How do you grip a surface where oily side chains sit among charged and polar ones? That is the problem posed by our site on BTN85_0155, an archaeal UPF0147 protein. Its helices and loops present a tryptophan and isoleucines alongside aspartates, asparagines and an arginine, and burying a polar group is costly unless something replaces the water it loses.

Our binder is an antibody Fv. Every structure we discuss is computed, and every change in binding is a prediction rather than a measurement.

Here is the target: MSDDEKIEECTNILDKIINDNSIPKNIRRAAKNAKNELLSGEGDLTVRATNAISELNEVNDDPNIPIHARTEIWNAISILEGLTVED

And here is the starting design: VH: QVQLVQSGAEVRKPGASVTVSCKTSGYTSSFVVDVWVRQAPGQGLEWMGVISIYNSKTYFAQKFKGRVTLTRDTSTSTVFMELSSLRSDDTAIYYCARMTVPSSSDKDGKIEHFWGQGTLVTVSS VL: DIVMTQSPLSLPVTPGEAASISCRSSQSLLYSNGNSLLDWYLQKPGQSPQLLIYLGSNRFTGVPHRFSGSGSGTEFTLKISRVEAEDVGVYYCMQSMKTMTFGQGTKVEIK

Modelled complex:
């Protein structure tokens, strides 16, 4: 999977969270911040992916995350981890 | 085709721990998680917890927090469930399952759902 | 925790008759796209559970069309239009909104 394909898949996951009004607002905000970091164009991709992971990790352990959102956050983090590894 | 093969039946005394393994073969086309469910004799299904097979993050039912651990050995494609401080009411069949968590993402995607054969754990003096 | 309540708990049926199983949740299971996070499982005697219906009304791959799910929010129904001998077993509803919680099960048997 190319870096562009990983970025697209991750942003699709984050958009599902962002646009889901059944998910608490702080969780949706973390997903939006992660998306903005990933797509910012500032710094190289590894740094942007690392910053996006940091945004998601701030809410990752919240006991109030619905399970469907929890697993989506896990999936997004997994894709972003793949972007932090240089060829 | 995905298959989940669990370790064999176990007998333990109260106060001990038990580990059930779940080895997976085959691949899924979508994101999945592994869940653990148990069933006491003559009783219904009871969810215990879930683990990501991608980054090992876990989440547990409140009833089992502090007693259950889920871990992975990626080299053997195996998930381990350990239950500690066993009591007689922990006697049950323990199942692993690999499944798509429905988040509405997959009207166009594939829902995947596979169960292990179950492992009887008997806790008796 | 979300409590799932099934009725009836025991359902003797004559082959060829319809069967209906009800499931009620203590909280809404409604998800953002209008789907409800409610699945139905069947556990045949001596077997592992198997998925029948996901997201309230969608049949899983290979599930016969005589099985249908309906309902939304807090009230859900599984219907079997014409019960066959192979349909015996225990049926569970399960919510996946916050945790995963099963109903008590409905045992379907042939009269």
């Amino acid at each position: 999977m190319s870096d562009d394909e990983k970025i697209e898949e991750c942003t699709n996951i984050l958009d599902k969270i962002i646009n889901d009004n059944s998910i608490p607002k702080n969780i949706r905000r973390a997903a939006k911040n992660a998306k903005n970091e990933l797509l910012s164009g500032e710094g190289d991709l590894t740094v942007r992916a690392t910053n996006a992971i940091s945004e998601l990790n701030e809410v990752n352990d919240d006991p109030n995350i619905p399970i469907h959102a929890r697993t989506e956050i896990w999936n997004a983090i997994s894709i972003l981890e793949g972007l932090t590894v240089e060829d | 085709q995905v298959q989940l093969v669990q370790s064999g039946a176990e007998v333990r005394k109260p106060g001990a721990s038990v580990t059930v393994s779940c080895k997976t073969s085959g691949y899924t086309s979508s994101f999945v998680v592994d869940v653990w469910v148990r069933q006491a004799p003559g009783q219904g299904l009871e969810w215990m917890g879930v683990i990501s097979i991608y980054n090992s993050k876990t989440y547990f039912a409140q009833k089992f927090k502090g007693r259950v651990t889920l871990t992975r050995d990626t080299s053997t494609s195996t998930v381990f469930m350990e239950l500690s401080s066993l009591r007689s009411d922990d006697t049950a069949i323990y199942y692993c399952a690999r499944m798509t968590v429905p988040s509405s993402s997959d009207k166009d995607g594939k829902i995947e759902h596979f169960w292990g054969q179950g492992t009887l754990v008997t806790v008796s003096s | 925790d979300i409590v799932m309540t099934q009725s009836p708990l025991s359902l003797p049926v004559t082959p060829g008759e319809a069967a209906s199983i009800s499931c009620r949740s203590s909280q809404s299971l409604l998800y953002s796209n209008g789907n409800s996070l409610l699945d139905w499982y069947l556990q045949k005697p001596g077997q592992s559970p198997q998925l029948l219906i996901y997201l309230g009304s969608n049949r899983f791959t290979g599930v016969p069309h005589r099985f249908s799910g309906s309902g939304s929010g807090t009230e859900f129904t599984l219907k079997i239009s014409r019960v066959e001998a192979e349909d015996v077993g225990v049926y569970y509803c399960m919510q996946s909104m916050k945790t995963m919680t099963f109903g008590q099960g409905t045992k379907v048997e042939i009269k």

Numbering runs sequentially along each chain. Binder residues are labelled heavy or light, and the parent sequence is the best design so far.

At the start, heavy Val50, Ser52, Lys57 and Tyr59 gather around target Trp74. Light Tyr31 and Ser32 hydrogen-bond to target Asp20, and heavy Val101 rests against target His68 and Thr71.

## Design 1: heavy 54, light 31 and 32

We begin with heavy Tyr54→Trp, light Tyr31→Leu and light Ser32→Ile: predicted binding is looser than for the parent sequence. The new light side chains still touch the target, but neither can hydrogen-bond, so both bonds to target Asp20 disappear. Heavy Trp54 only grazes the surface. New contacts form at target Ile67, but apparently they do not repay the loss of the aspartate's polar partners.

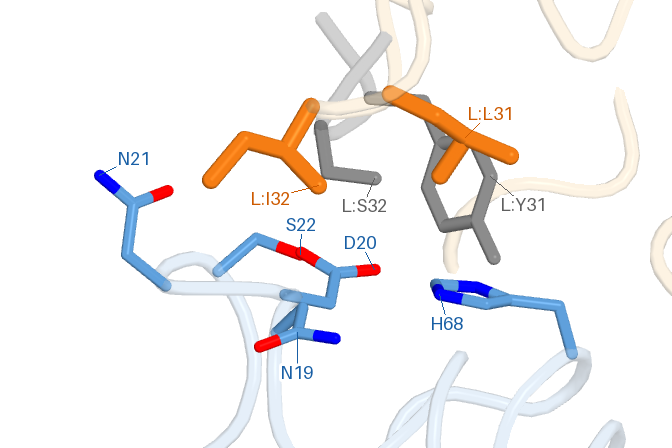
Light Tyr31→Leu and Ser32→Ile near target Asp20 and His68, with old side chains gray, new ones orange and target residues blue. Only one of the repeated predictions is pictured each time, with dashes for its possible hydrogen bonds; the text counts only contacts that most of the models share.

## Design 2: heavy 57

With heavy Lys57→Ser, modelled target engagement is greatly reduced relative to the parent. Lysine lies along target Asn60, Trp74 and Ile77, while serine reaches only Trp74. This suggests that lysine's long hydrocarbon stem is useful packing material.

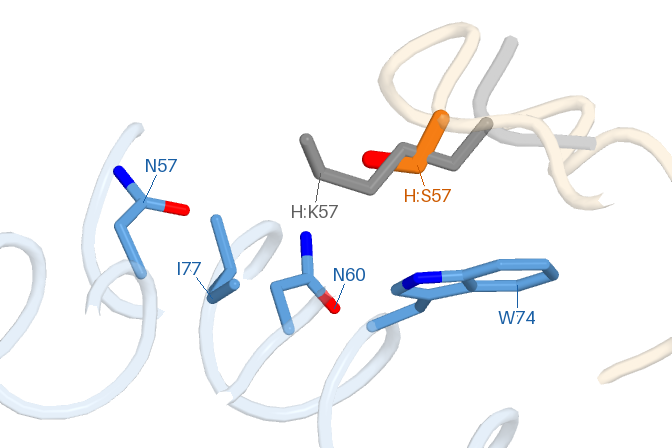
Heavy Lys57→Ser beside target Asn60, Trp74 and Ile77.

## Design 3: heavy 50

Heavy Val50→Arg is expected to make the binder far inferior to the parent. Valine sits against target Trp74. The variant yields no reliable structure of the complex, so we can only infer that a long, charged side chain suits this spot poorly.

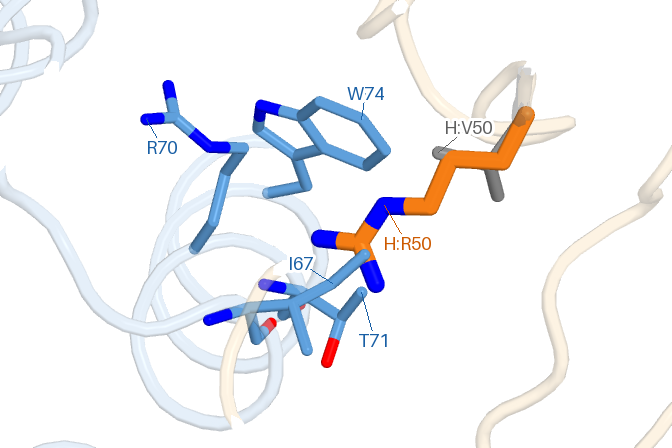
Heavy Val50→Arg, laid onto the parent's pose, near target Ile67, Arg70 and Trp74.

## Design 4: heavy 50 again

For the heavy Val50→Thr variant, computed binding strength shrinks sharply. Threonine has nearly valine's shape, with a hydroxyl replacing one methyl. Its placement is uncertain, but size is an unlikely explanation, which points to polarity beside target Trp74.

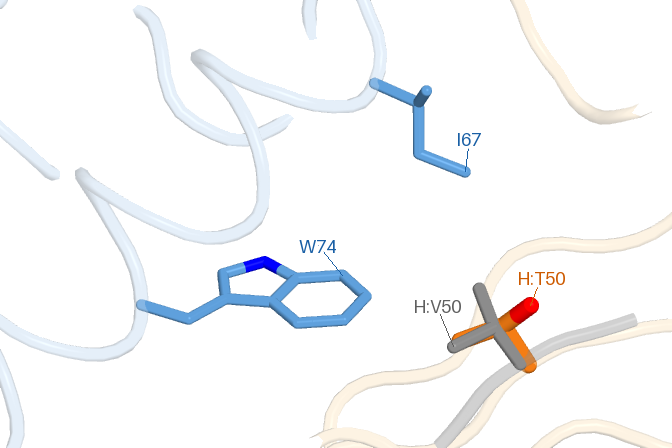
Heavy Val50→Thr, laid onto the parent's pose, with target Ile67 and Trp74.

## Design 5: heavy 50 and 101, light 31

Consider heavy Val50→Leu, heavy Val101→Gln and light Tyr31→His, which together greatly worsen predicted binding. These mutations alter the partners of target Trp74, Thr71, His68 and Asp20 all at once. Without a trustworthy pose, we cannot divide the blame.

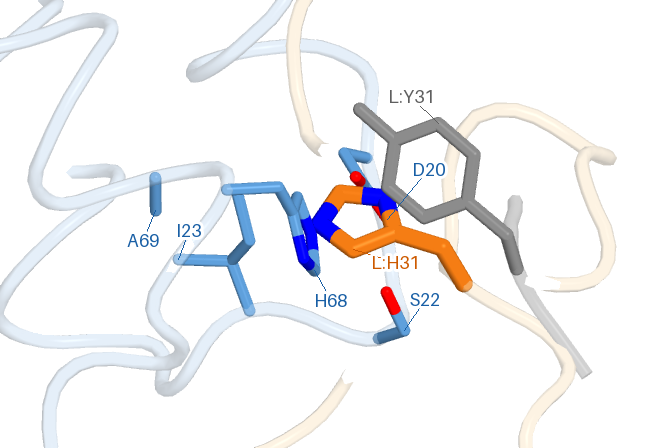
Light Tyr31→His, laid onto the parent's pose, near target Asp20, Ser22 and His68.

## Design 6: heavy 31 and 54, light 98

Next come heavy Phe31→Trp, heavy Tyr54→Ser and light Lys98→Pro, predicted to bind far more loosely than the parent. The phenylalanine lies against target Asn75 and Ile79, while the other two original residues make only glancing contact. A larger ring or a proline-constrained loop might be responsible, but the new arrangement is too uncertain to tell.

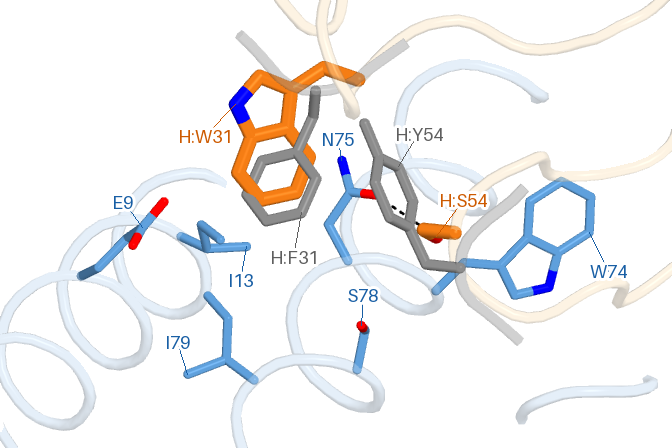
Heavy Phe31→Trp and Tyr54→Ser near target Asn75, Ser78 and Ile79.

## Design 7: heavy 59

Heavy Tyr59→Glu leaves modelled engagement far below the parent's. Tyrosine leans on target Arg70 and Trp74. You might expect glutamate to pair with that arginine, but no dependable pose emerges. Opposite charge seems a poor substitute for the ring's broad face.

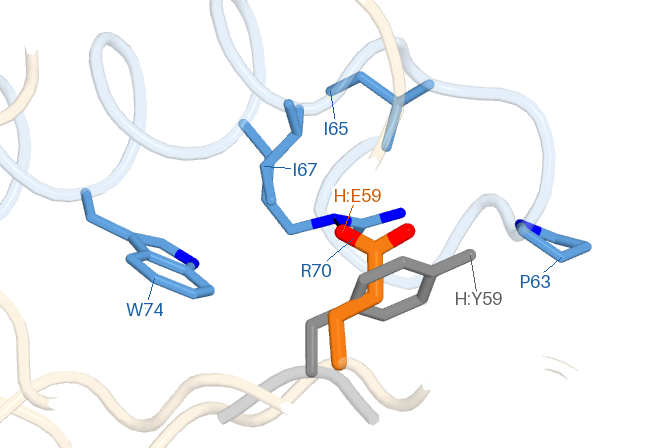
Heavy Tyr59→Glu near target Ile67, Arg70 and Trp74.

## Design 8: an amide at heavy 59

Heavy Tyr59→Asn is predicted to give a far poorer binder than the parent. Here too the complex is unresolved. Because asparagine is neutral, negative charge alone is unlikely to explain the previous result; both mutations remove the ring beside target Arg70 and Trp74.

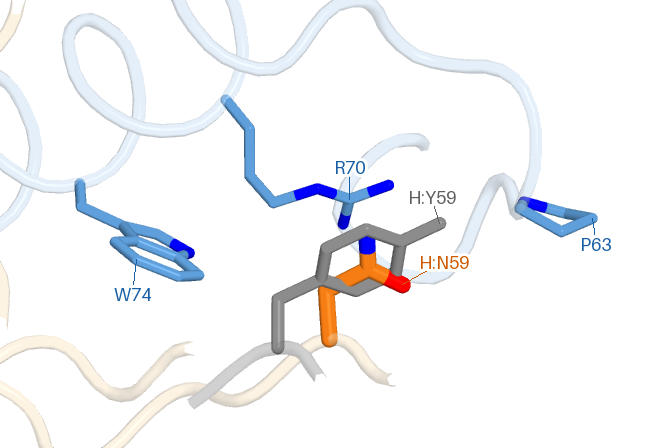
Heavy Tyr59→Asn with target Pro63, Arg70 and Trp74.

## Design 9: an amine at heavy 59

For heavy Tyr59→Lys, computed binding strength falls steeply, with no convincing pose. Lysine has length but no flat face, and it would bring positive charge near target Arg70. Acidic, neutral and basic replacements all fare badly, so tyrosine's packing is probably what matters.

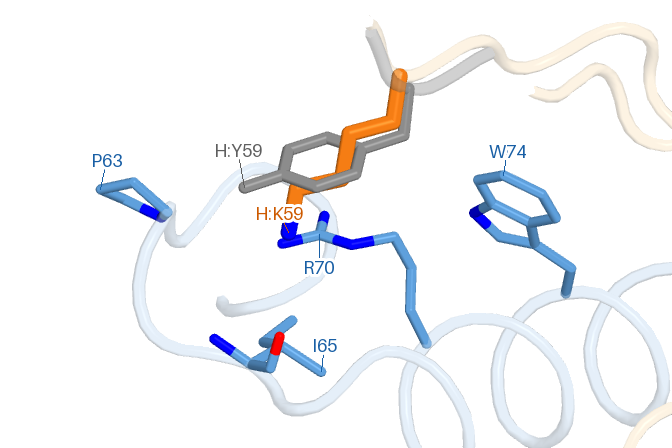
Heavy Tyr59→Lys, laid onto the parent's pose, near target Arg70 and Trp74.

## Design 10: heavy 31, 59 and 103

Take heavy Phe31→Leu, Tyr59→Asp and Ser103→Tyr, which make predicted binding much worse. In the parent, these positions touch target Asn75, Trp74 and His68, respectively, among others; their new contacts cannot be assigned. Losing heavy Tyr59 could be enough, so we learn little about the other mutations.

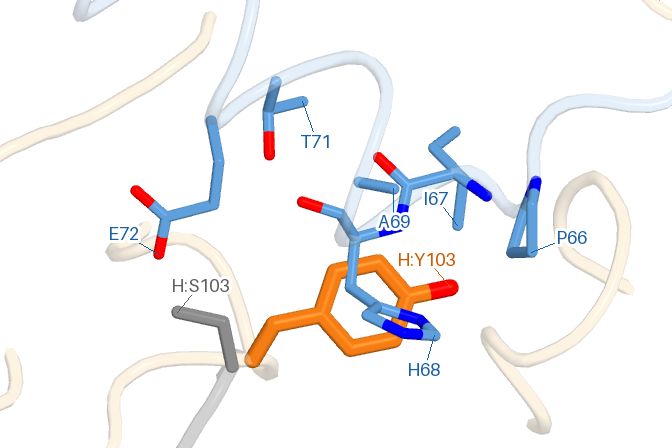
Heavy Ser103→Tyr, laid onto the parent's pose, near target His68, Thr71 and Glu72.

## Design 11: heavy 31, 57 and 59

Now heavy Phe31→Ser, Lys57→Phe and Tyr59→His: the modelled complex is far looser than the parent's. Serine gives up the packing against target Asn75 and Ile79. Histidine hydrogen-bonds to target Arg70 but loses Trp74, while phenylalanine keeps lysine's partners. The lost packing at heavy 31 and 59 looks the likelier cause.

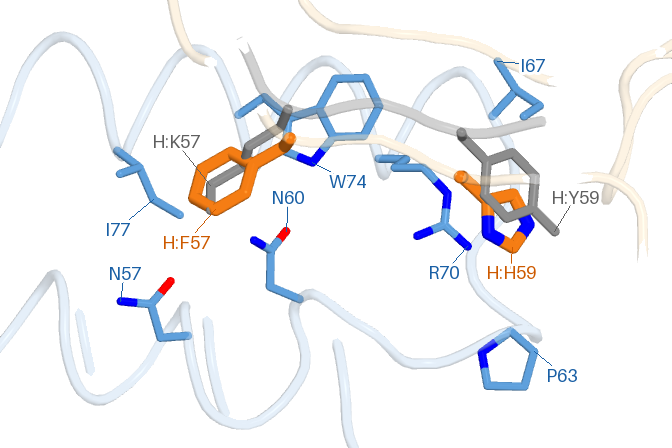
Heavy Lys57→Phe and Tyr59→His near target Asn60, Arg70, Trp74 and Ile77.

## Design 12: heavy 31, 52 and 103

With heavy Phe31→Tyr, Ser52→Arg and Ser103→Arg, predicted engagement is greatly reduced. The original serines sit against target Trp74 and His68. Bulky, charged arginines may crowd those places, though we have no reliable structure to confirm it.

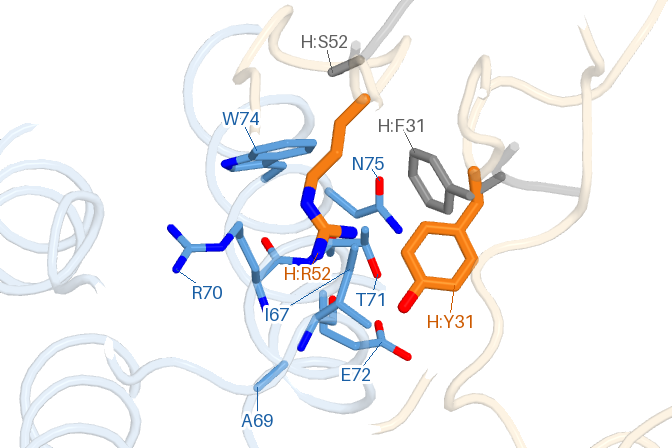
Heavy Phe31→Tyr and Ser52→Arg, laid onto the parent's pose, near target Thr71, Trp74 and Asn75.

## Design 13: back to heavy 57

Heavy Lys57→Trp is expected to leave the binder far inferior to the parent. No credible pose results. Serine seems too short here, and tryptophan's rigid double ring may be too large for the space beside target Asn60, Trp74 and Ile77.

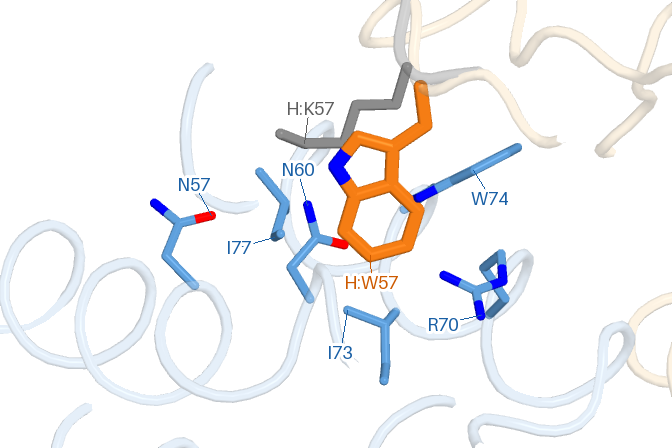
Heavy Lys57→Trp, laid onto the parent's pose, near target Asn60, Trp74 and Ile77.

## Design 14: heavy 56, 57 and 104

For heavy Ser56→Gly, Lys57→Phe and Ser104→Tyr, predicted binding strength grows, and all three mutations enter the parent sequence. Heavy Ser104 has no lasting contact, whereas tyrosine reaches far enough to hydrogen-bond to the backbone of target Lys16. Phenylalanine gives up target Asn60 but covers Trp74 and Ile77, a sensible nonpolar match. Heavy 56 stays off the target.

The surroundings adjust too. Heavy Asn55 moves its hydrogen bond from the target's Trp74 backbone to Asn75, heavy Tyr59 and light Tyr31 gain packing, and heavy Val33 and Val50 lose some. No single mutation can claim the gain.

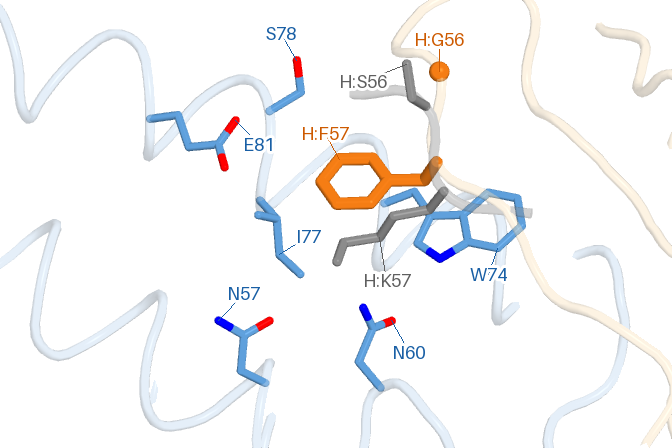
Heavy Lys57→Phe and Ser56→Gly near target Trp74, Ile77 and Ser78.

## Design 15: heavy 57, light 97 and 98

Consider heavy Phe57→Lys, light Met97→Phe and light Lys98→Leu, which greatly worsen computed binding relative to the new parent. The restored lysine touches target Trp74 but misses Ile77. Leucine packs along the target loop but forfeits a hydrogen bond to Asn64, and light Ser32 loses a backbone bond to target Ser22. These losses apparently outweigh the gains, including light Phe97's contacts with target Ser22 and Ile67.

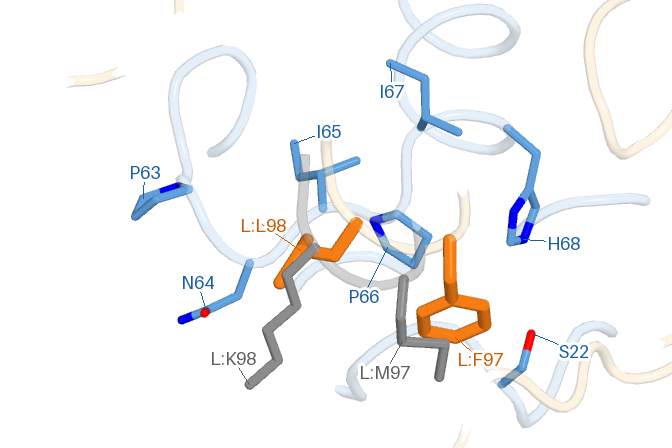
Light Lys98→Leu and Met97→Phe near target Ser22, Asn64, Pro66 and Ile67.

## Design 16: heavy 105

We turn to heavy Ser105→Gly: predicted to be looser than the parent. Neither residue holds a steady contact with the target, so contacts do not explain this. Glycine may make the loop bearing heavy Tyr104 more flexible.

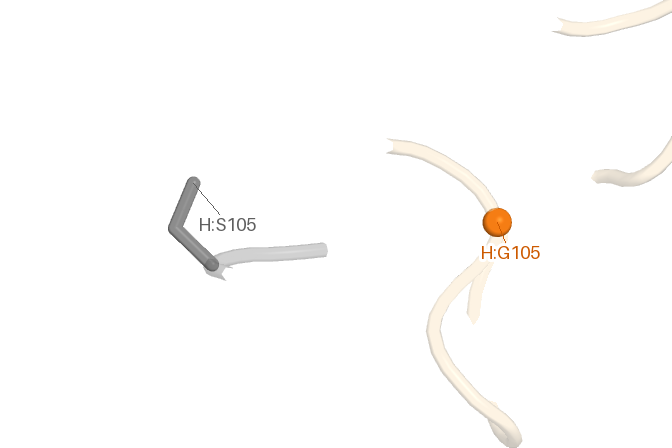
Heavy Ser105→Gly, with the parent laid onto the new pose and no target residue close enough to draw.

## Design 17: light 100

With light Met100→Asp, modelled engagement improves over the parent, and the mutation is carried forward. Methionine touches target Ile67, yet aspartate has no persistent target partner. The gains appear elsewhere: heavy Lys65 forms a salt bridge with target Asp61, and light Thr99 hydrogen-bonds to the backbone of target Pro63. The benefit is presumably indirect, perhaps through a resettling of the light loop.

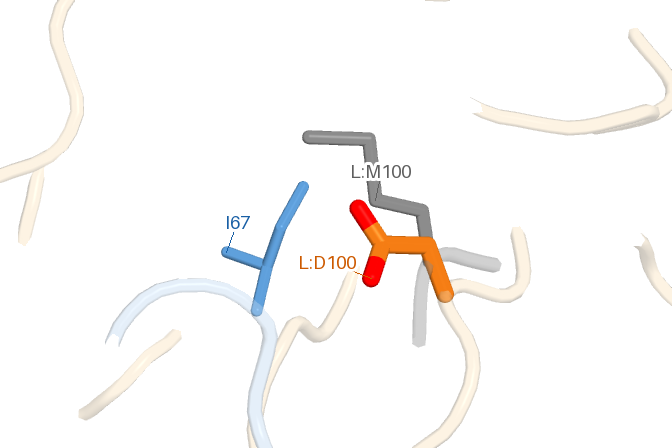
Light Met100→Asp beside target Ile67.

## Design 18: heavy 58, light 31 and 37

Heavy Thr58→Pro, light Tyr31→Arg and light Leu37→Met are predicted to make the binder far inferior to the parent. Light Tyr31 hydrogen-bonds to target Asp20 and His68, while the other two original residues merely brush the target. Losing the tyrosine is a plausible cause, but proline could also distort the backbone between heavy Phe57 and Tyr59. No firm pose settles the question.

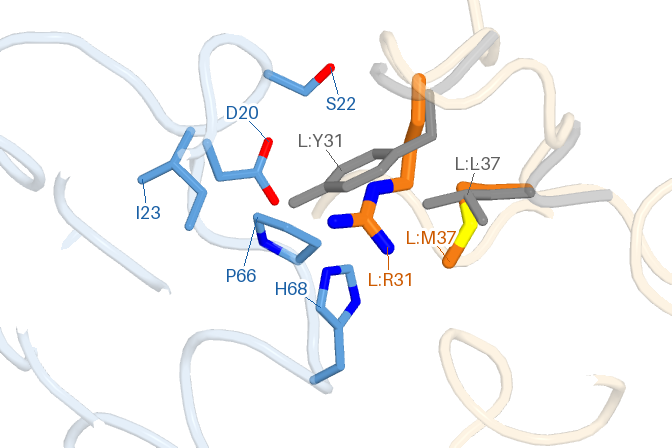
Light Tyr31→Arg and Leu37→Met, laid onto the parent's pose, near target Asp20, Pro66 and His68.

## What this target wants

The best sequence is design 17, carrying heavy Ser56→Gly, Lys57→Phe and Ser104→Tyr with light Met100→Asp. It is predicted to bind far better than the start, and its interface is modelled with confidence.

Here is its sequence: VH: QVQLVQSGAEVRKPGASVTVSCKTSGYTSSFVVDVWVRQAPGQGLEWMGVISIYNGFTYFAQKFKGRVTLTRDTSTSTVFMELSSLRSDDTAIYYCARMTVPSYSDKDGKIEHFWGQGTLVTVSS VL: DIVMTQSPLSLPVTPGEAASISCRSSQSLLYSNGNSLLDWYLQKPGQSPQLLIYLGSNRFTGVPHRFSGSGSGTEFTLKISRVEAEDVGVYYCMQSMKTDTFGQGTKVEIK

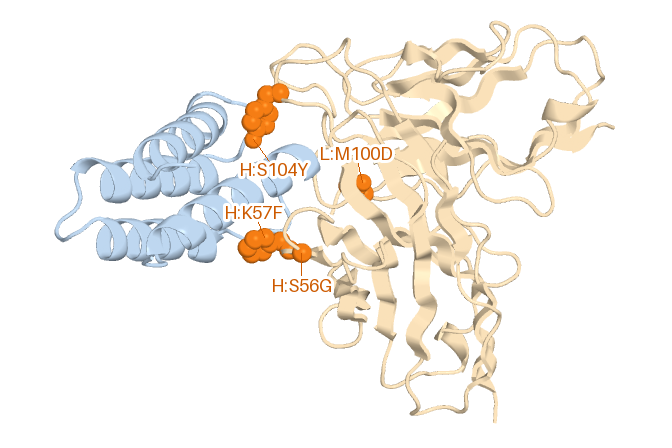
The whole final complex, with the target pale blue, the binder pale orange and side chains that differ from the start as orange spheres.

The predictions favor aromatic packing around target Trp74: tyrosine at heavy 59, which also covers target Arg70, and phenylalanine at heavy 57, reaching target Ile77. They favor a small, nonpolar valine at heavy 50, now against target Ile67. Heavy Ser52 stays beside target Trp74, and heavy Phe31 and Val101 meet target Thr71, though none of these three is tested alone.

Around that core, they favor hydrogen-bonding partners: light Tyr31 and Ser32 for target Asp20, and light Lys98 for target Asn64. Aspartate at light 100 appears to help other residues reach target Asp61 and Pro63. Heavy Tyr104 ends up spread across target Lys16, Ile23, His68, Ala69 and Glu72, although its benefit cannot be separated from that of heavy Gly56 and Phe57.

They disfavor polar or charged replacements at heavy 50, loss of the tyrosine at heavy 59, very small or very large residues at heavy 57, glycine at heavy 105 and, more tentatively, trading the light chain's hydrogen bonds for oily contact.